Designing an antibody against a GIY-YIG endonuclease

The target is a GIY-YIG endonuclease from Orbiliaceae: MPRAKKPTVDKLVATEVPTGRTDSAIIITLSKEELQKYIDREKTYFFRINPWNQNVTKVWLYIKDPIKCITHVAVVGPLKARGDLGPLGRSNAAFNSGILNNGRHKFKAAYEVTSILKLAREMEFMHIIENRYSKPTANGNVYADKMMSDELEEVPLQIIF

The starting antibody Fv, numbered sequentially along each chain: VH: QLQLQESGPGLVKPSETLTLTCTVSGGSISSGDAYWVWIRQPPGKGLEWIGHISYEGVTNYNPSLKSRVTVSVDTSKNQFSLKLNSVAATDTALYYCARRDLSSPKRAIDIWGQGTLVTVSS VL: QSALTQPASVSGSPGQSITISCTGTSSDIGGYDKVSWYQQHPGKAPELMIYKVSNRPSGVSDRFSGSKSGNTASLTISGLQAEDEADYYCSSTNVLNQQVFGGGTKLTVL

Backbone model:
């Protein structure tokens, strides 16, 4: 198969920041099992269809059903494009090549997870909805409201790694 | 109005453990979102963050001191404490306890104790 | 060793403005809004002058202002007065929830 031309970081288009939201904090959704794989260092990259804003410093982790809470925050490394990851592992190889199981690998952006911290007090889904905060979605790069971000920043954080 | 007062020995021998206690008055250590902080200042030098603790027991430490430091909290006594193991002359400093307010709008160290001088000497 | 770089000293005449810089990295200054500034007079504990980059606590003169550009935060003192002569420290919380201080700047009012 011909080798796909490697995109550079400069050619990737970030998810736009909606009016009224911060450009410094994103919310992404994981299952409990996926979170555990990051905590165990079995997974080390978040793979995204589109990158997020370059000013993002914190990635809040919403854990879907049955937990339904923001429970953790991740610190990430710089944006990586296809071909930029180290050679080891099926996930890195698939991302770098742009090919998964003879089909197109949809993710164009990767961020190394360099630290995970646990909130001393979780933010529940009902609290998010009742305050009309940014609603987590299954696959989106969801920028936090300023007030949501302020509230999350008030909670003590325990370093996991 | 909330006040902080450090207490502990002014002189500690090398290789021993320094223990300091900060007593909080005029408010409760558990009444808001805060970190309770230890900071030191060697004579004539700058401020160095040692570590902090929340009332729930969440701690973070300066990586250069982490192997020797323990911060603890006793909410029933309205106190928090610092232990620094295996002290040397370079641990001679003025030690401050402080409060870092986590709530909006501040998110900064807004209350400081007076400081207590600890000398490490044979 | 300080993780944030400040000039060792600055000076100015009464009535002038001066600026004290505080340079770090994207992991402590550039990516965060938790920069604070502290004033310390000789023999006294530090006092909070600026929080969240540019905000003043109640009781702090509006002659004190803060700003940030890239990885550098700045404290500006306008209308210098003799009482402003002190040591000034910047501080931030890094990506790992660790507090860092600058090395301090001695301000002399000429």
């Amino acid at each position: 198969m011909p080798r796909a031309k490697k995109p550079t970081v400069d050619k990737l288009v970030a998810t736009e920041v909606p009016t009224g939201r911060t450009d410094s904090a994103i919310i992404i959704t994981l299952s409990k099992e996926e979170l555990q794989k990051y905590i165990d260092r079995e997974k080390t990259y978040f793979f995204r269809i589109n990158p997020w804003n370059q000013n993002v410093t914190k990635v809040w982790l919403y854990i879907k059903d049955p937990i339904k809470c923001i429970t953790h925050v991740a610190v990430v490394g710089p944006l990586k494009a296809r071909g930029d990851l180290g050679p080891l592992g099926r996930s890195n190889a698939a991302f770098n090549s742009g090919i998964l199981n003879n089909g197109r690998h949809k993710f164009k952006a990767a961020y190394e997870v360099t630290s995970i911290l646990k909130l001393a007090r979780e933010m529940e889904f009902m609290h998010i909805i009742e305050n009309r905060y940014s609603k987590p979605t299954a696959n989106g790069n969801v920028y936090a409201d300023k007030m949501m971000s302020d509230e999350l920043e008030e909670v003590p954080l325990q370093i996991i790694f | 109005q909330l006040q902080l007062q450090e207490s502990g020995p002014g002189l500690v021998k090398p290789s021993e453990t320094l223990t300091l206690t900060c007593t909080v008055s005029g408010g409760s250590i558990s009444s808001g979102d805060a970190y309770w902080v230890w900071i030191r200042q060697p004579p004539g030098k700058g401020l160095e963050w040692i570590g902090h603790i929340s009332y729930e027991g969440v701690t973070n430490y300066n990586p250069s001191l982490k192997s020797r430091v323990t911060v603890s909290v006793d909410t029933s006594k309205n106190q928090f404490s610092l232990k620094l193991n295996s002290v040397a002359a370079t641990d001679t400093a003025l030690y401050y306890c402080a409060r870092r307010d986590l709530s909006s709008p501040k998110r900064a160290i807004d209350i400081w104790g007076q400081g207590t001088l600890v000398t490490v000497s044979s | 060793q300080s993780a944030l770089t400040q000039p060792a000293s600055v000076s100015g005449s009464p009535g002038q403005s001066i600026t004290i810089s505080c340079t770090g990295t994207s992991s402590d200054i550039g990516g965060y809004d938790k920069v604070s500034w502290y004033q310390q007079h000789p023999g006294k504990a530090p006092e909070l002058m600026i929080y969240k980059v540019s905000n003043r606590p109640s009781g702090v003169s509006d002659r004190f202002s803060g700003s940030k550009s890239g990885n550098t935060a700045s404290l500006t003192i306008s209308g210098l007065q003799a009482e402003d002569e002190a040591d000034y420290y910047c501080s931030s919380t890094n990506v790992l929830n660790q507090q860092v201080f600058g090395g301090g700047t001695k301000l002399t009012v000429l």

Every structure and outcome here comes from prediction rather than measurement.

The first mutant combines heavy-chain T59S with light-chain K34Y/V95L. Heavy-chain Thr59 grazes target Gln158, light-chain Lys34 forms a salt bridge with target Glu153 near target Lys58, and light-chain Val95 rests on target Val75. According to the structural model, these replacements greatly decrease binding. No reliable pose emerges, so the lost salt bridge is only a suspect. The starting design remains the template, the best design so far and the base for the next mutant.

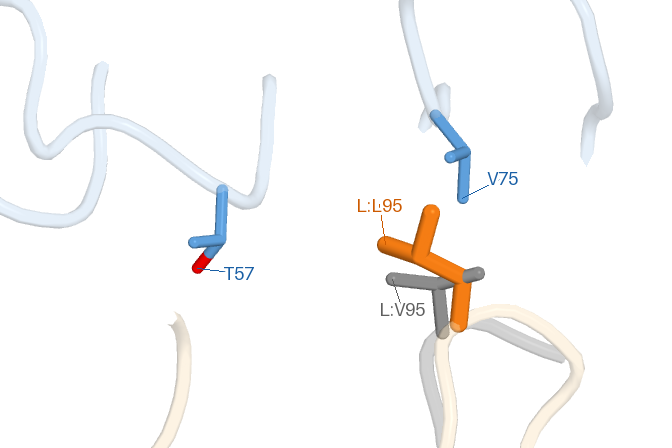
Light-chain V95L overlaid on the template's pose near target Thr57 and Val75, with the old side chain gray, the new one orange and target residues blue. Each close-up shows one of several predicted models, with close polar atoms joined by dashes; the text goes by what most predictions agree on, which may be fewer bonds.

Light-chain G31N replaces a glycine whose backbone hydrogen-bonds to target Thr57. The predicted outcome is an improvement in binding. Asn31 only brushes target Thr22, Asn55 and Thr57, but neighboring light-chain Tyr32 gains a hydrogen bond to that same Thr57, so the benefit may lie in how the loop settles. This mutant becomes the template.

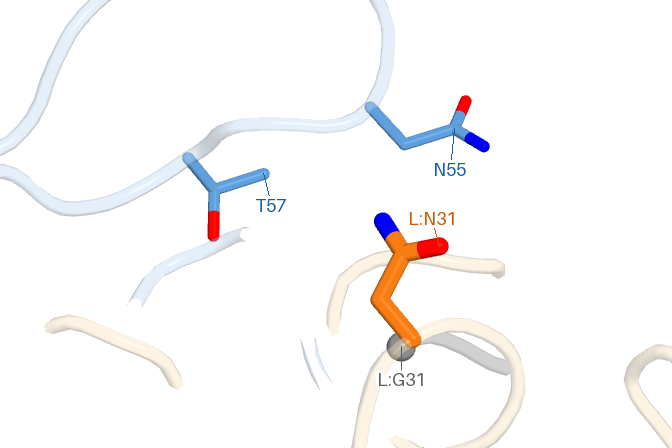
Light-chain G31N near target Asn55 and Thr57, with the old binder overlaid on the new pose.

Next, heavy-chain S104A joins light-chain S54G/L96F. Heavy-chain Ser104 hydrogen-bonds through its backbone to target Glu154, light-chain Ser54 has no lasting contact, and light-chain Leu96 skims target Val75, Ser115, Leu117 and Ile159. When modelled, the combination hurts binding. Ala104 keeps the backbone bond, Gly54 stays out of contact, and Phe96 leans on target Ser115. The ring may fit poorly, but no single replacement can be blamed.

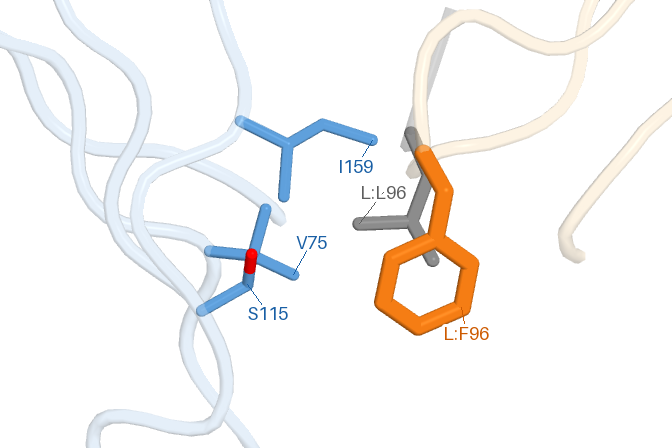
Light-chain L96F with target Val75, Ser115 and Ile159.

Heavy-chain K106G removes a CDR-H3 side chain with no regular target contact. Under this replacement, the interface is expected to weaken. Gly106 gains a backbone hydrogen bond to target Glu154, among other new contacts, but heavy-chain Leu102 comes off that glutamate and heavy-chain Arg107 loses its bond to the backbone of target Asp150. Glycine may loosen the loop that positions them.

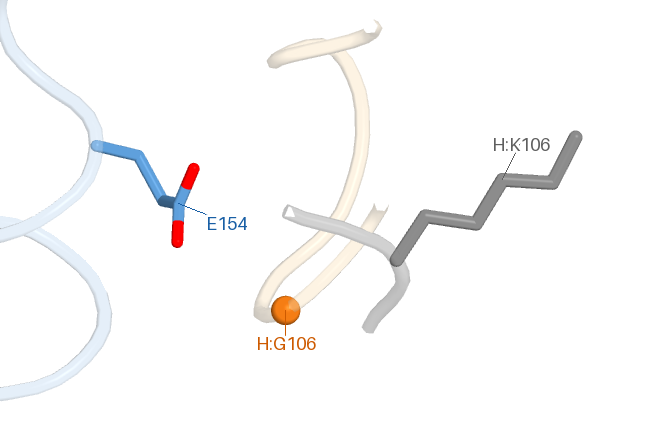
Heavy-chain K106G with target Glu154.

Heavy-chain G32D comes with light-chain K34Y/N97S. Heavy-chain Gly32 has no stable contact, light-chain Lys34 pairs with target Glu153, and light-chain Asn97 grazes target Leu157. The model predicts a large decrease in binding and cannot place the antibody with confidence. K34Y also appears in the first mutant, adding to the suspicion that the lysine matters, though both times it has company.

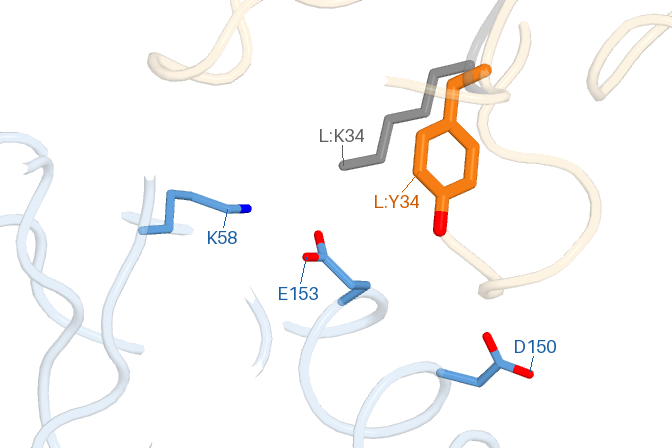
Light-chain K34Y overlaid on the template's pose near target Lys58, Asp150 and Glu153.

Heavy-chain P105G replaces a CDR-H3 proline that makes no sustained contact. The computed outcome is a loss of binding. Gly105 just reaches target Glu154, while heavy-chain Arg107 again loses its hydrogen bond to the backbone of target Asp150. In this template, the extra flexibility seems to disturb a neighbor for little return.

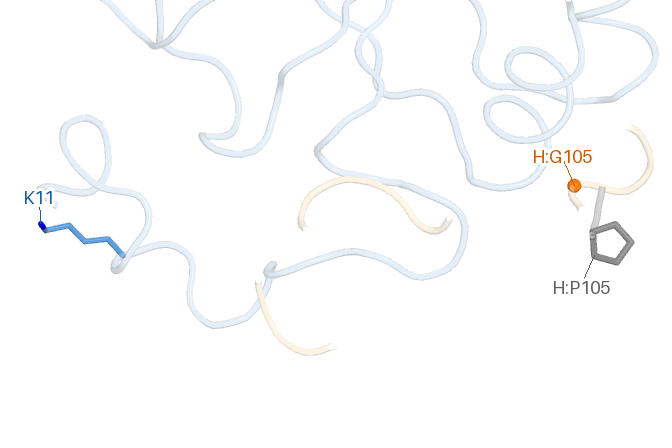
Heavy-chain P105G with target Lys11.

Heavy-chain D33Y/Y35E/P105G pairs that same replacement with two in CDR-H1. Asp33 forms a salt bridge with target Arg121 but sits near the like charge of target Glu154. Tyr35 lies against target Pro156 and hydrogen-bonds to the backbone of target Leu157. In the prediction, this set helps binding greatly, and the mutant becomes the template.

Tyr33 gives up the salt bridge and packs against target Glu154, while Glu35 makes only light contact. The backbone of Gly105 bonds to that of target Asp150, and the backbone of heavy-chain Gly32 to target Arg121. Heavy-chain Arg107 moves its salt bridge and hydrogen bond from target Asp150 to Glu153. Relief of charge repulsion and a reseated CDR-H3 plausibly contribute. The credit belongs to the set, and P105G shows that a replacement that is unfavorable alone can be part of a favorable combination.

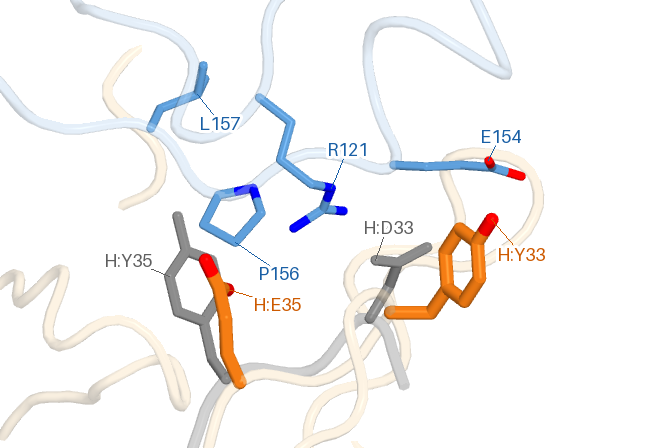
Heavy-chain D33Y/Y35E with target Arg121, Glu154, Pro156 and Leu157.

The next mutant joins heavy-chain V58W/S103F to light-chain Y32F. Heavy-chain Val58 rests on target Pro156 and Gln158, and heavy-chain Ser103 grazes target Glu154. Light-chain Tyr32 now packs against and hydrogen-bonds to target Lys58 and Glu153. With these replacements, the modelled interface becomes weaker. Trp58 spreads over target Lys118, Leu119, Ala120, Leu157 and Gln158, and Phe103 remains peripheral, but Phe32 has no lasting contact. Losing the tyrosine hydroxyl may cost more than the tryptophan adds, although their effects are not separated.

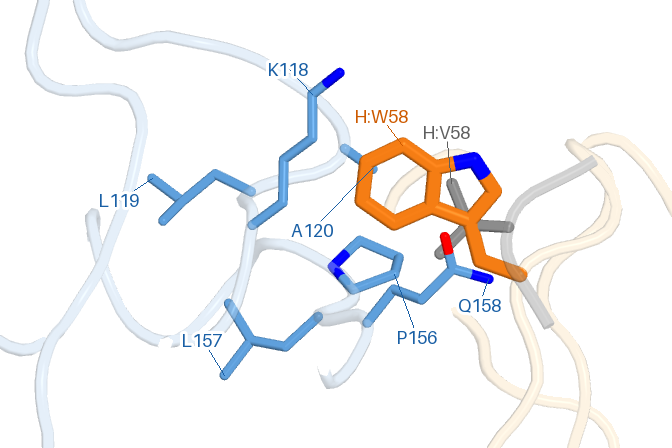
Heavy-chain V58W with target Lys118 to Ala120 and Pro156 to Gln158.

Heavy-chain Y33K replaces the ring lying against target Glu154. According to the model, binding is about the same, so the template keeps Tyr33. Lys33 preserves the packing and adds a salt bridge to that glutamate, while heavy-chain Val58 slips off target Pro156. Gain and loss may cancel, and the position appears to accept either a neutral ring or a long positive side chain.

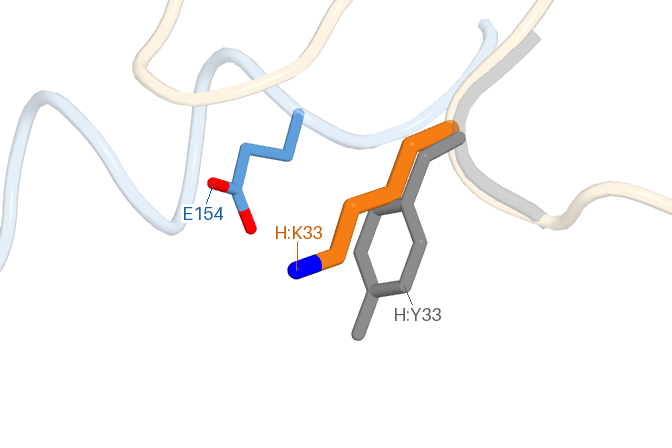
Heavy-chain Y33K with target Glu154.

Light-chain N31W changes an asparagine that, in the current template, sits against target Thr57. The predicted result is a loss in binding. Trp31 keeps that contact, and heavy-chain Asn60 gains hydrogen bonds to the target backbone. However, heavy-chain Arg107 and light-chain Lys34 stop packing against target Glu153, and heavy-chain Val58 leaves target Pro156. The bulky ring may nudge the antibody away from more useful contacts.

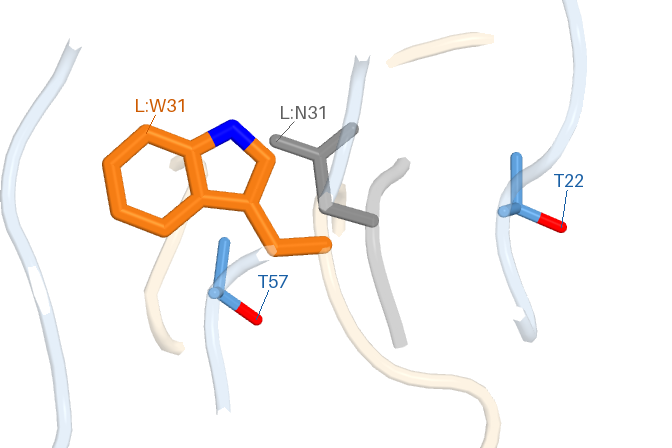
Light-chain N31W with target Thr22 and Thr57.

Heavy-chain L102V shortens a side chain that spans target Glu154 and Pro156. Evaluated computationally, it hurts binding. Val102 reaches only the glutamate, the pose shifts, and heavy-chain Arg107 loses its bond to the backbone of target Val155 and ends up near the like charge of target Lys58. Leucine's reach probably helps seat the loop.

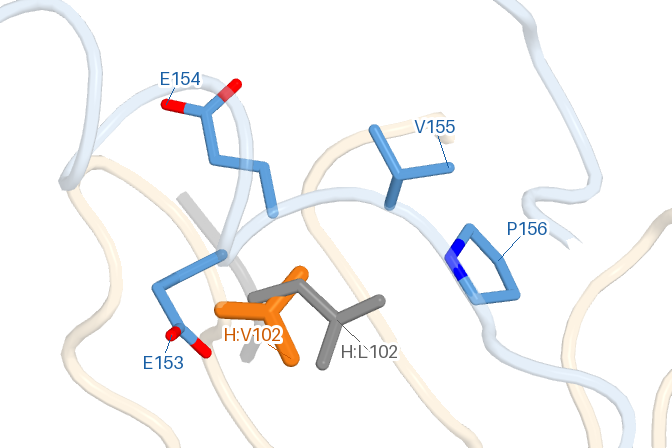
Heavy-chain L102V with target Glu153, Glu154, Val155 and Pro156.

Heavy-chain N60Q/L102F/G105R alters that leucine along with Asn60, which grazes target Ile159, and Gly105, which bonds backbone to backbone with target Asp150. The interface is expected to become far weaker. There is no trustworthy pose from which to read contacts, so crowding by the larger CDR-H3 side chains is only a guess.

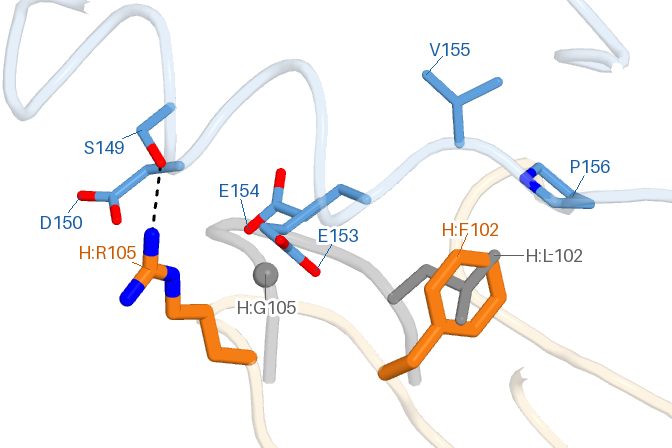
Heavy-chain L102F/G105R with target Ser149, Asp150 and Glu153 to Pro156.

Light-chain N31K returns to the asparagine resting on target Thr57. In the structural model, it leaves binding essentially unaffected, and the template keeps Asn31. Lys31 holds the same contact and adds a hydrogen bond to the backbone of target Gln54, with no evident benefit. A flexible chain may be easier to accommodate here than tryptophan's rigid ring.

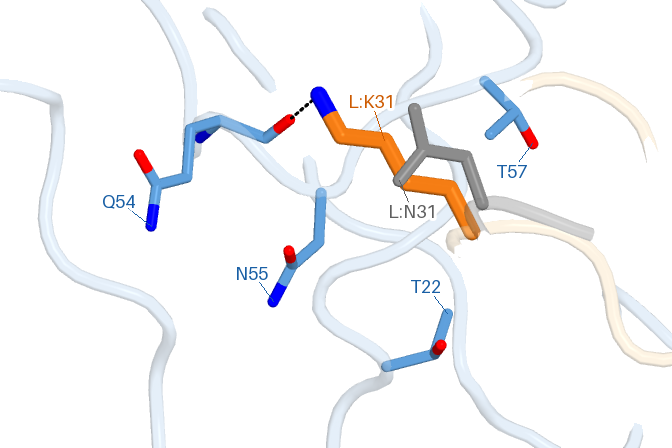
Light-chain N31K with target Thr22, Gln54, Asn55 and Thr57.

Heavy-chain L102P replaces the leucine across target Glu154 and Pro156 with proline. The computed outcome is a loss in binding. Like valine, proline packs only against the glutamate. Heavy-chain Gly32 and Tyr33 also lose their respective contacts with target Arg121 and Glu154. Both shorter residues miss target Pro156, which supports the idea that reach matters.

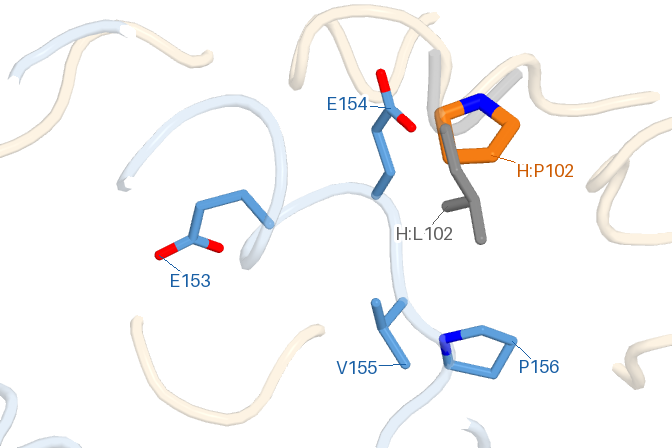
Heavy-chain L102P with target Glu153, Glu154, Val155 and Pro156.

Heavy-chain S103H is combined with light-chain N31Y/K34H. Heavy-chain Ser103 brushes target Glu154, while light-chain Asn31 and Lys34 lie against target Thr57 and Glu153, respectively. When modelled, the replacements hurt binding severely, and no dependable pose is found. Another large ring at position 31 and the loss of lysine beside an acidic residue are both plausible causes, but this mutant isolates neither.

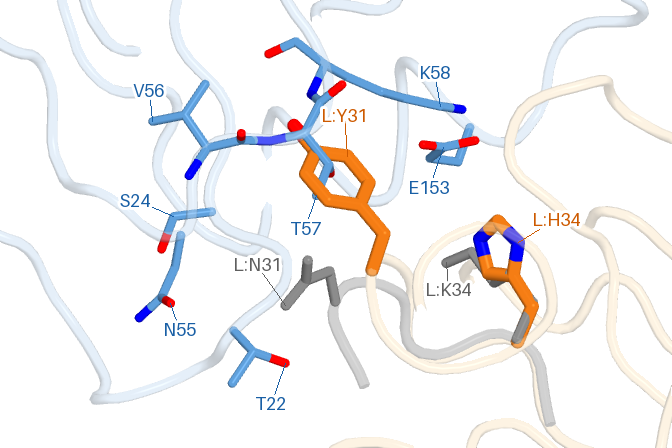
Light-chain N31Y/K34H overlaid on the template's pose near target residues including Thr57, Lys58 and Glu153.

The best design overall carries light-chain G31N and heavy-chain D33Y/Y35E/P105G. It has a confidently modelled interface and is predicted to bind far better than the start.

Its sequence is: VH: QLQLQESGPGLVKPSETLTLTCTVSGGSISSGYAEWVWIRQPPGKGLEWIGHISYEGVTNYNPSLKSRVTVSVDTSKNQFSLKLNSVAATDTALYYCARRDLSSGKRAIDIWGQGTLVTVSS VL: QSALTQPASVSGSPGQSITISCTGTSSDIGNYDKVSWYQQHPGKAPELMIYKVSNRPSGVSDRFSGSKSGNTASLTISGLQAEDEADYYCSSTNVLNQQVFGGGTKLTVL

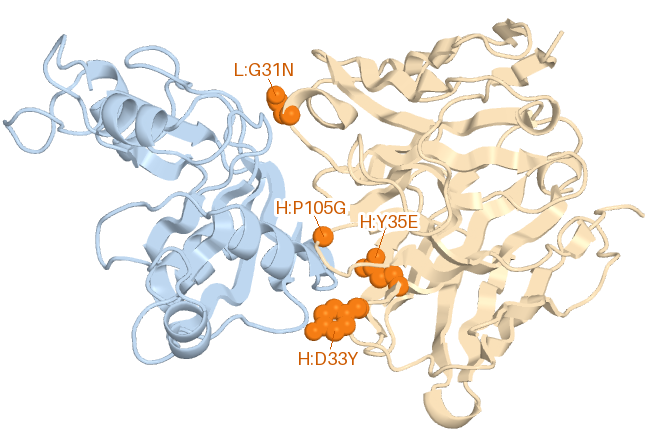
The whole final complex, with the target pale blue, the binder pale orange and side chains that differ from the start as orange spheres.

The predictions favor a binder that complements the target's acidic Asp150, Glu153 and Glu154 and covers nearby Pro156. On the heavy chain, that means tyrosine or lysine at 33 against target Glu154, leucine at 102 reaching target Pro156 alongside Ser54 and Val58, and a positive Arg107 paired with target Glu153. Small heavy-chain residues at 32, 104 and 105 supply backbone hydrogen bonds, and heavy-chain Glu56 pairs with target Arg121. On the light chain, the favored pattern is asparagine or lysine at 31 against target Thr57, a hydrogen-bonding Tyr32 at target Lys58 and Glu153, Lys34 beside that glutamate, and a compact Val95 on target Val75.

The predictions argue against shortening heavy-chain Leu102, placing tryptophan at light-chain 31, or introducing glycine at heavy-chain 105 or 106 alone. Less certainly, since the evidence comes from combined replacements, they also discourage a negative charge at heavy-chain 33, bulky residues at heavy-chain 102 and 105, and giving up light-chain Tyr32 or Lys34.